Q: An arginine on one of the target's strands forms salt bridges with glutamates from a 78-residue minibinder. The target is a DUF2835 domain-containing protein from Shewanella, possibly just one domain of it.

Target: MMEFLFSLNVSYEAFLPYYQGLAEKVQVRDHQGRVLHINGKYFRPYLTPQGIHGQFKLVLNREGNFKSLNKL

Starting binder: MKIEEFIYKGKYLVIAEKLEDGTYFFAIFKLKKDKKGKYKLISKKKGDEIEPLNENPKSIEEVKKIVDESEKAKIIKD

Co-folded model of the target and the binder:
């Protein structure tokens, strides 16, 4: 099971293209320097008028596919 | 405030906005050449854009380095 820890501090306006459907994939770098491409939809529950802020844990299943994304 | 647009390595369209704090917010689109040699997006579907969310580049050179690193990114499937 793979886990990735990373921080986000993204304004609402910077995330807006996903809301409007223009862009689907985001890139994040975890605390170990690993670079990931993930569907931005998984961040929508954490979007507020102030944007997306906090520490996150991404967990993959054994196949390497998305299992969960949680704000810590 | 300022938006810069450029083609990088003949295969990426990069659209970068310099923010008030001196860093860049940017998106990366993959391109292919058409039959006339003009660049166009690889896909007509939404989601071909890659947006780095937690990078804080302060120069276009740093943006280019992040584009290079995006080629080695782990792709997370649903």
């Amino acid at each position: 099971m793979m886990e990735f820890l990373f921080s986000l501090n993204v304004s609402y306006e910077a995330f807006l293209p996903y809301y409007q459907g223009l862009a689907e994939k985001v890139q994040v770098r975890d605390h170990q320097g690993r670079v990931l491409h993930i569907n931005g939809k998984y961040f929508r529950p954490y979007l507020t008028p102030q944007g997306i802020h906090g520490q996150f844990k991404l967990v993959l299943n054994r196949e390497g596919n998305f299992k969960s994304l949680n704000k810590l | 405030m300022k938006i810069e647009e450029f083609i990088y390595k003949g295969k990426y369209l990069v659209i970068a906005e310099k923010l008030e704090d001196g860093t860049y917010f940017f998106a990366i689109f993959k391109l292919k050449k058409d039959k006339k040699g003009k660049y166009k997006l690889i896909s007509k579907k939404k989601g071909d854009e890659i947006e780095p969310l937690n990078e804080n580049p302060k120069s276009i050179e740093e943006v280019k380095k992040i584009v290079d690193e995006s080629e080695k990114a782990k792709i997370i499937k649903d």

How do they meet?

A: The structures and effects here are all computed, with no binding measurements behind them. That arginine is target R29. A binder strand pairs with the backbone of target K25 and Q27, while the binder's tail runs along target V35, H37 and F66. Each step mutates the current lead, initially the starting binder.

Q: The first step is E51R/I66V/A73S. Binder E51 hydrogen-bonds to target Y18, I66 grazes target Q27, and A73 rests against target V35, L36 and H37. Would this mature affinity?

A: No, predicted affinity erodes sharply. No reliable complex emerges, and the blame cannot be divided among the mutations.

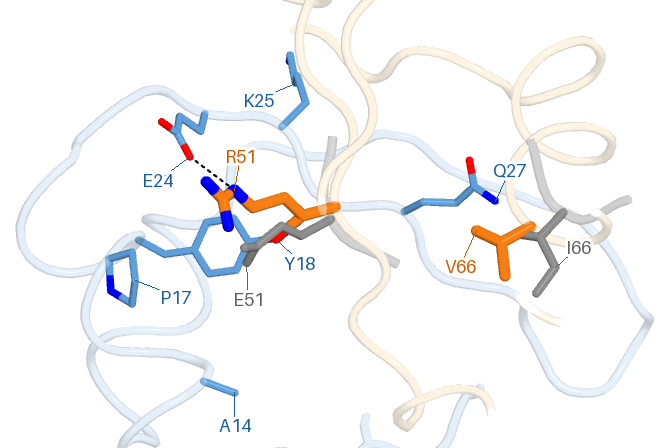
E51R/I66V near target Y18 and Q27, with old side chains gray, new ones orange and target residues blue. In every panel, a dashed line is a polar contact in that particular model; only those that persist from model to model count as bonds in the text.

Q: How does I66G, removing that helix side chain beside target Q27, alter the interaction?

A: The modelled interaction is diminished. The glycine backbone hydrogen-bonds to target Q27, but binder P52 loses its packing there. Glycine may loosen the helix and shift its neighbors.

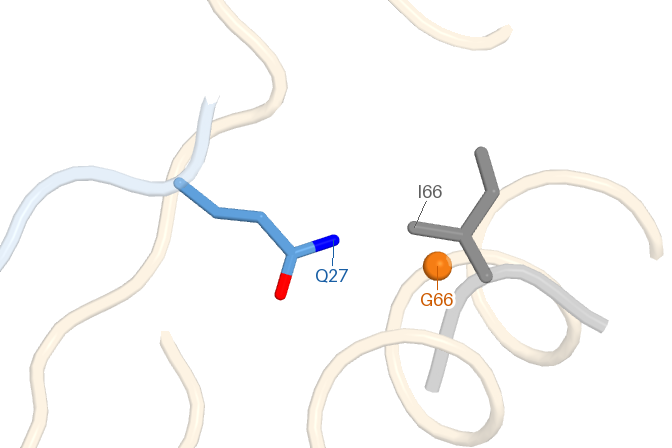
I66G beside target Q27.

Q: In E69Y/K77N/D78A, binder E69 starts out salt-bridged to target R29, D78 to target K41, and K77 pairs backbones with target F66. Would dropping this variant mean missing a better binder?

A: No, predicted binding declines steeply, and the placement becomes uncertain. Removing both acids is a plausible cause, though no mutation is isolated.

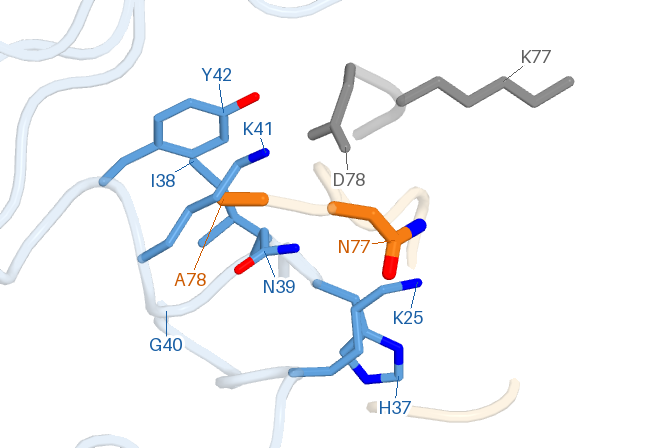
D78A and K77N near target K41 and Y42, laid onto the earlier pose.

Q: G47F replaces a loop glycine that brushes target E24 and K25. Gain, loss or wash?

A: A predicted loss. The ring lies against target K25, but binder L53's strand neighbor E51 loses its backbone pairing with that residue. Bulk here may displace the strand.

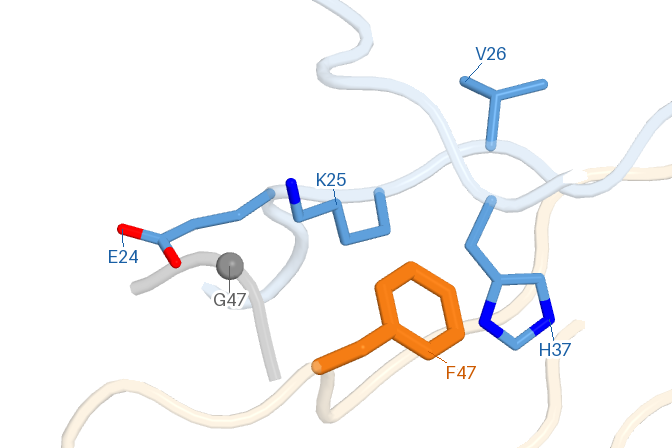
G47F near target E24 and K25, with the old binder laid onto the new pose.

Q: Should I prioritize E49V/E51I/A73I? Binder E49 touches target A23, E51 contacts target Y18, and A73 sits against target V35 to H37.

A: No, predicted binding falls heavily, with no dependable arrangement. Isoleucine might crowd the alanine's place, but any of these mutations could be responsible.

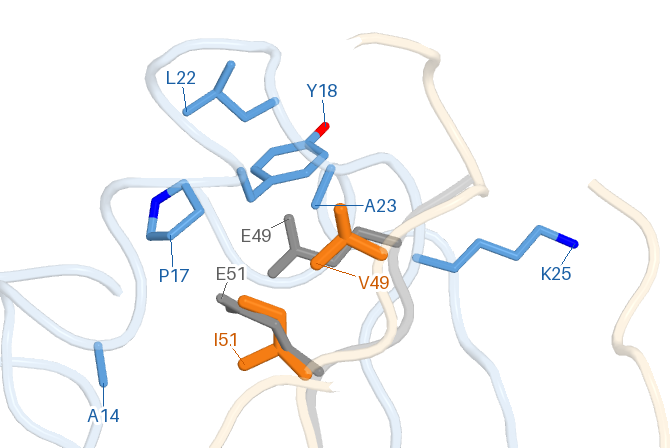
E51I and E49V near target Y18 and A23.

Q: Binder D21 lies in a loop with no consistent target contact. Would D21N improve affinity?

A: No, computed affinity erodes severely. Asparagine stays clear of the target too, yet binder E51 loses its bonds to target Y18 and K25. Local contacts do not explain this.

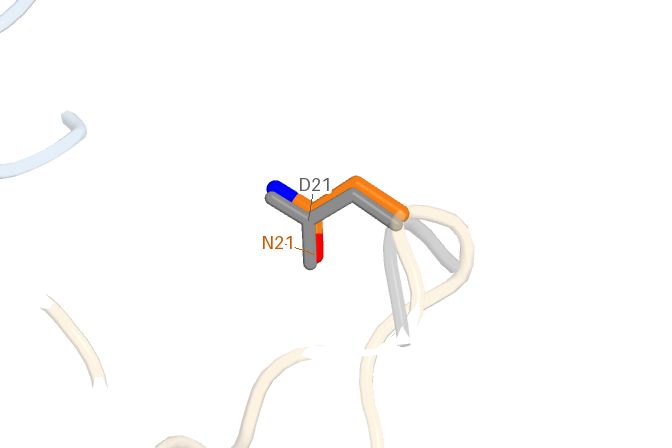
D21N, with the old binder laid onto the new pose and no target residue close enough to draw.

Q: What does E49Q/E55R/K77M do to the interaction? Binder E49 touches target A23, E55 salt-bridges target R29, and K77 bonds to target F66's backbone.

A: The predicted interaction is greatly diminished, leaving no trustworthy complex. An arginine facing target R29 could be repelled, although its effect is not separated from the others.

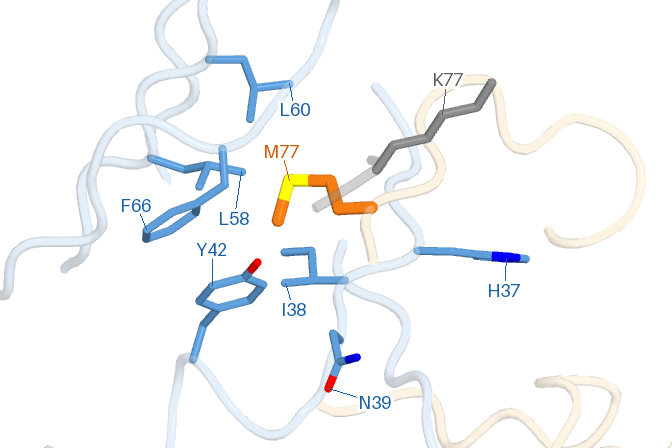
K77M near target Y42, L60 and F66.

Q: Take L41K/E49G/E51L. Binder L41 has no lasting target contact, while E49 and E51 meet target A23 and Y18. Would skipping it cost me a better binder?

A: Yes, keep it; it is predicted to bind better and becomes the current lead. Leucine packs against target F15 and P17 while preserving the strand pairing. The glycine skims target L22 to K25, and the lysine makes no steady contact. Binder F25 also reaches target P17, and F29 reaches target L22. This nonpolar patch plausibly suits leucine better than glutamate, but the credit is shared, and the earlier combination containing E51I shows that a hydrophobic residue is no guarantee.

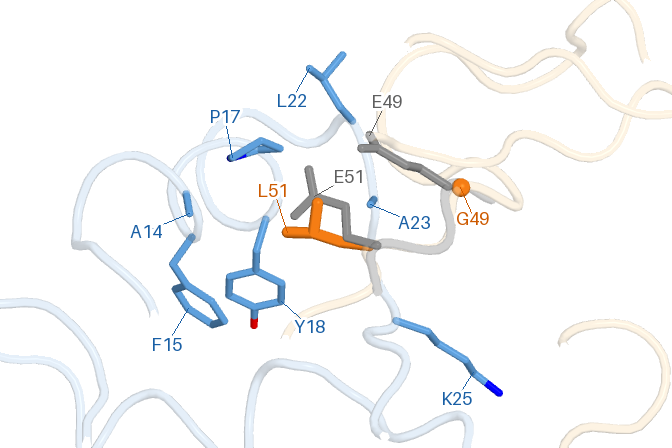
E51L and E49G near target F15, P17 and A23.

Q: E55Q neutralizes an acid salt-bridged to target R29. Gain, loss or wash?

A: A predicted wash, so the current lead stands. Glutamine lies against target R29 and hydrogen-bonds to target Q27, perhaps compensating for the lost charge pair.

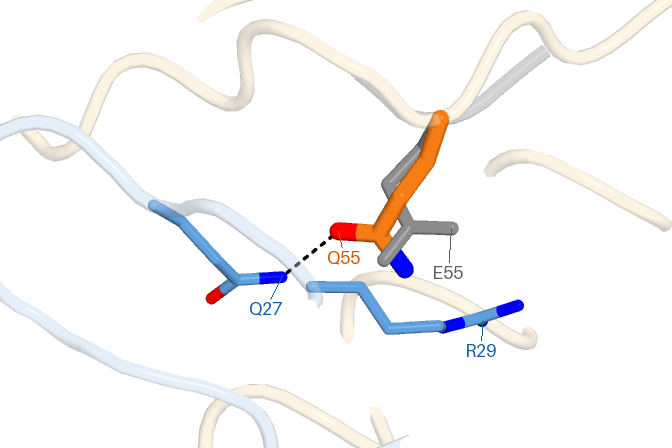
E55Q beside target Q27 and R29.

Q: Binder K72, in the helix, has no regular target contact. Does K72N deserve priority?

A: Yes, predicted binding rises, and it joins L41K/E49G/E51L in the current lead. Asparagine only grazes target V35, and binder K74 loses contact with target M2, so the contacts offer no clear explanation.

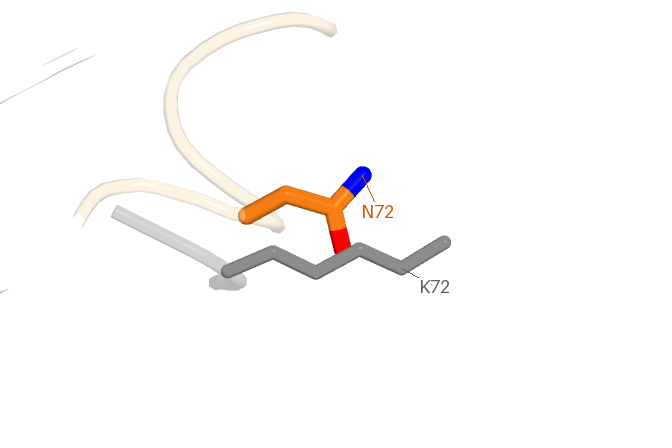
K72N, with no target residue close enough to draw.

Q: Binder D78 salt-bridges target K41, and both hydrogen-bonds to and packs against target Y42. Is D78W affinity-maturing?

A: No, predicted affinity erodes sharply. Tryptophan makes only glancing contact with target N39, K41 and Y42, and binder K77 loses its pairing with target F66. A small acid probably secures the tail in a way the large ring cannot.

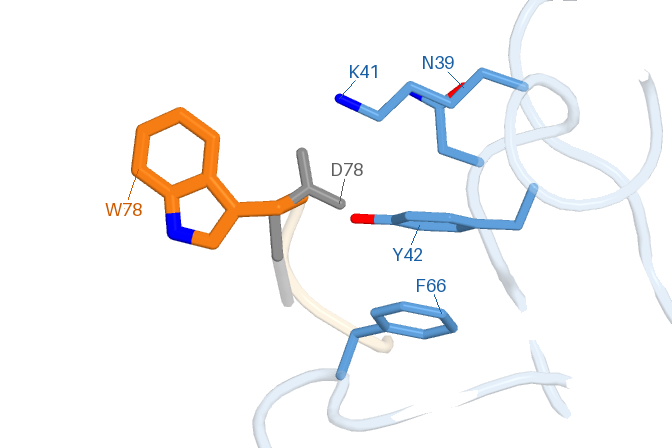
D78W near target N39, K41 and Y42.

Q: Binder I76 nestles among target L36, I38, L60 and F66, pairing backbones with target H37. How does I76M change the interaction?

A: The modelled interaction is much diminished. Methionine keeps most of these contacts but trades target L36 for Y42. Binder K77 switches its backbone pairing from target F66 to G64, and the salt bridge from binder D78 disappears. Isoleucine's compact, branched shape may hold the tail in register.

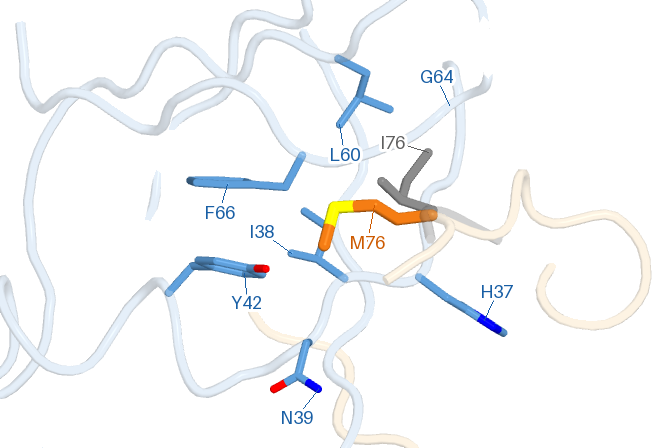
I76M among target I38, Y42, L60 and F66.

Q: Consider N56L/I66S/K77N. In the current lead, binder N56 hydrogen-bonds to target S11, while the backbones of I66 and K77 bond to target Q27 and F66. Would leaving it out forfeit a better binder?

A: No, expected binding declines steeply. Serine adds a side-chain bond to target Q27, and asparagine retains the pairing with target F66. Leucine touches target A14 but cannot replace the bonds to target S11, a possible cause that remains untested alone.

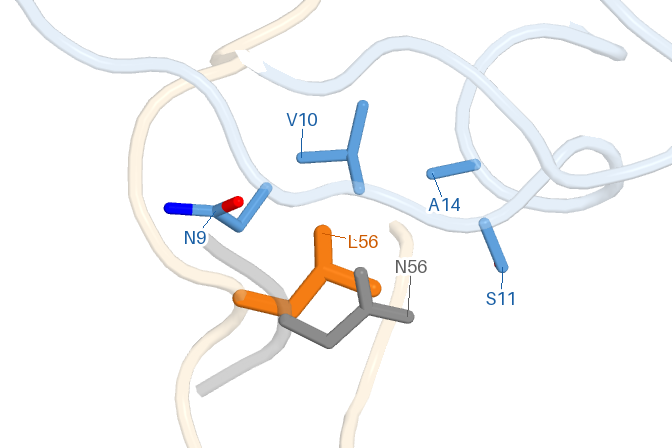
N56L near target S11 and A14.

Q: F25N replaces a binder ring resting on target E13, A14 and P17. Gain, loss or wash?

A: A large predicted loss. Asparagine hydrogen-bonds to the backbone of target E13 and still touches A14, but leaves P17. Binder E55 also loses its salt bridge. A small polar group probably covers this helix surface too poorly.

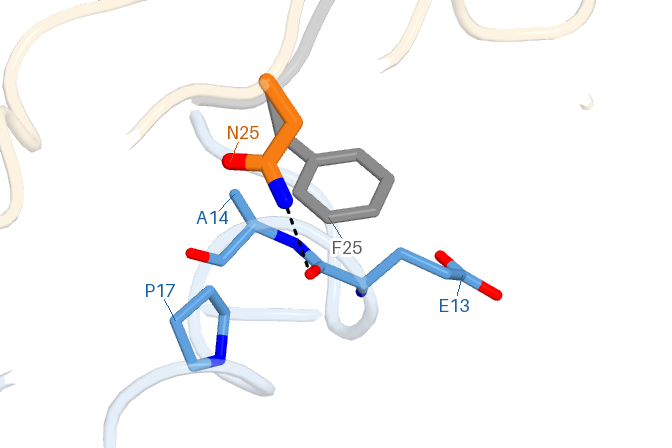
F25N against target E13, A14 and P17.

Q: Should P52E/N54V/E69S be a priority? Binder P52 rests on target Q27, N54 bonds to the backbone of target S7, N9 and R29, and E69 salt-bridges R29 and touches target V35.

A: No, predicted binding falls heavily. The glutamate and serine hydrogen-bond to target Q27 and R29 respectively, but the salt bridge goes. Valine packs against target V28 and R29 with none of asparagine's hydrogen bonds. Together, those losses likely outweigh the additions.

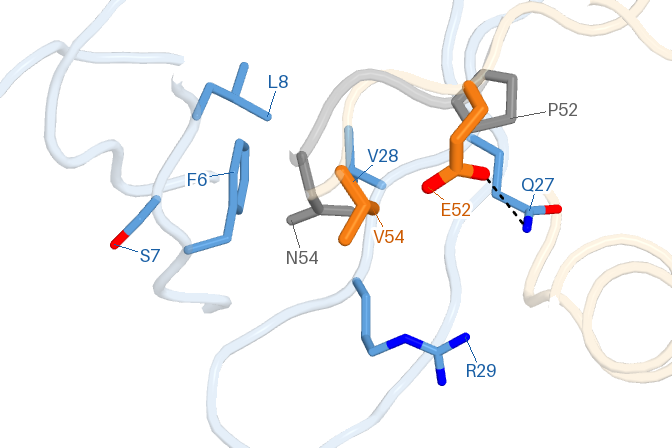
N54V and P52E near target S7, Q27 and R29.

Q: E69K/I76A/D78I changes the binder acids paired with target R29 and K41, plus the isoleucine among target L36, I38, L60 and F66. Would affinity mature?

A: No, computed affinity erodes severely. Lysine brings a like charge near target R29, alanine no longer reaches target L36 or F66, and the new isoleucine merely brushes target K41 and Y42. Each could contribute.

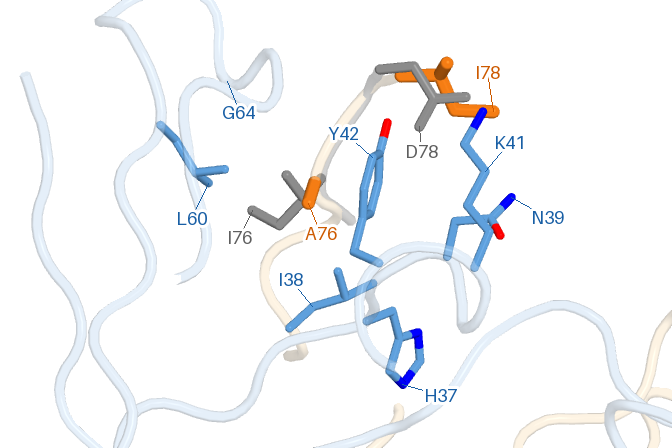
I76A and D78I near target I38, K41, Y42 and L60.

Q: Binder S70, in the helix, lightly touches target Q27 and H37. What does S70Y do to the interaction?

A: The predicted interaction is diminished. Tyrosine packs against target H37, but binder D78 loses its packing on target Y42. The added bulk may nudge the tail aside.

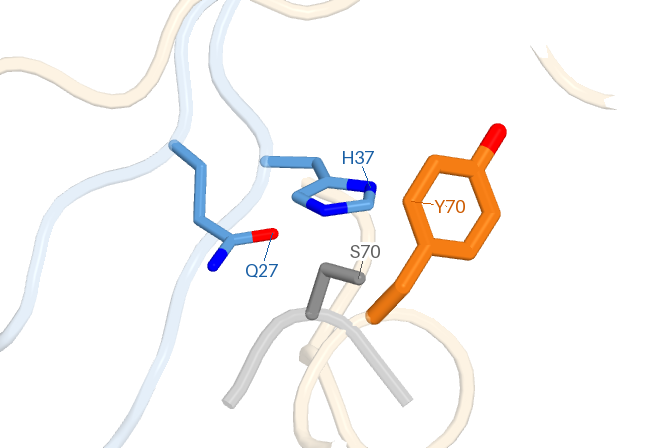
S70Y beside target Q27 and H37.

Q: In F25Y/L53A/D78H, binder F25 covers target E13, A14 and P17, L53 packs against target A14, F15 and V26, and D78 engages target K41 and Y42. Would dropping it mean missing a better binder?

A: No, predicted binding declines steeply. Tyrosine still covers target A14 and P17, but alanine keeps only the backbone pairing with target Q27, and histidine loses the acid's bonds. Lost nonpolar packing and a looser tail are plausible joint causes.

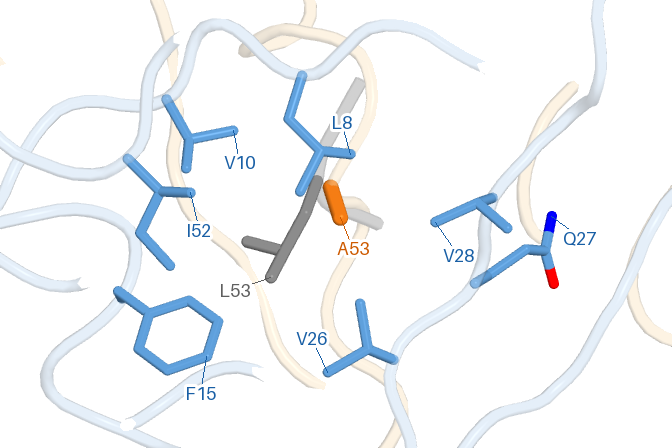
L53A near target F15, V26 and Q27.

Q: Which design comes out best overall?

A: The one carrying L41K/E49G/E51L/K72N, with a confident modelled interface and far better predicted binding than the start.

Final binder: MKIEEFIYKGKYLVIAEKLEDGTYFFAIFKLKKDKKGKYKKISKKKGDGILPLNENPKSIEEVKKIVDESENAKIIKD

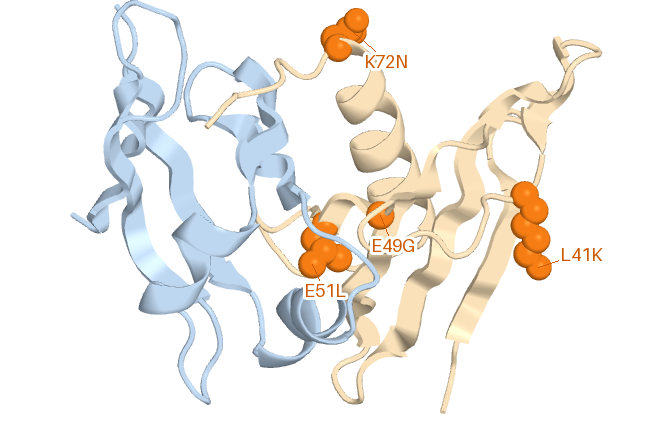
The final complex, with the target pale blue, the binder pale orange and side chains that differ from the start as orange spheres.

Q: What does this target want from a binder?

A: The predictions favor backbone pairing with target K25 and Q27, backed by nonpolar side chains: leucines at binder positions 51 and 53 and phenylalanine at 25, covering target A14, F15 and P17. They also favor a tail paired with target H37 and F66, with isoleucine at 76 in the hydrophobic pocket and aspartate at 78 facing target K41 and Y42.

The best design keeps hydrogen-bonding asparagines at binder positions 54 and 56, glutamate at 69 facing target R29, and a small alanine at 73. Evidence for these, and for both leucines, comes only from combined mutations. Position 55 tolerates glutamine, while asparagine at 72 and aspartate at 21 are favored for unclear reasons.

The predictions argue against aromatic bulk at binder positions 47, 70 and 78, glycine at 66, methionine at 76, a small polar residue at 25 and, less certainly, positive charge facing target R29. A new contact is no assurance of better predicted binding when it disturbs the strand or the tail.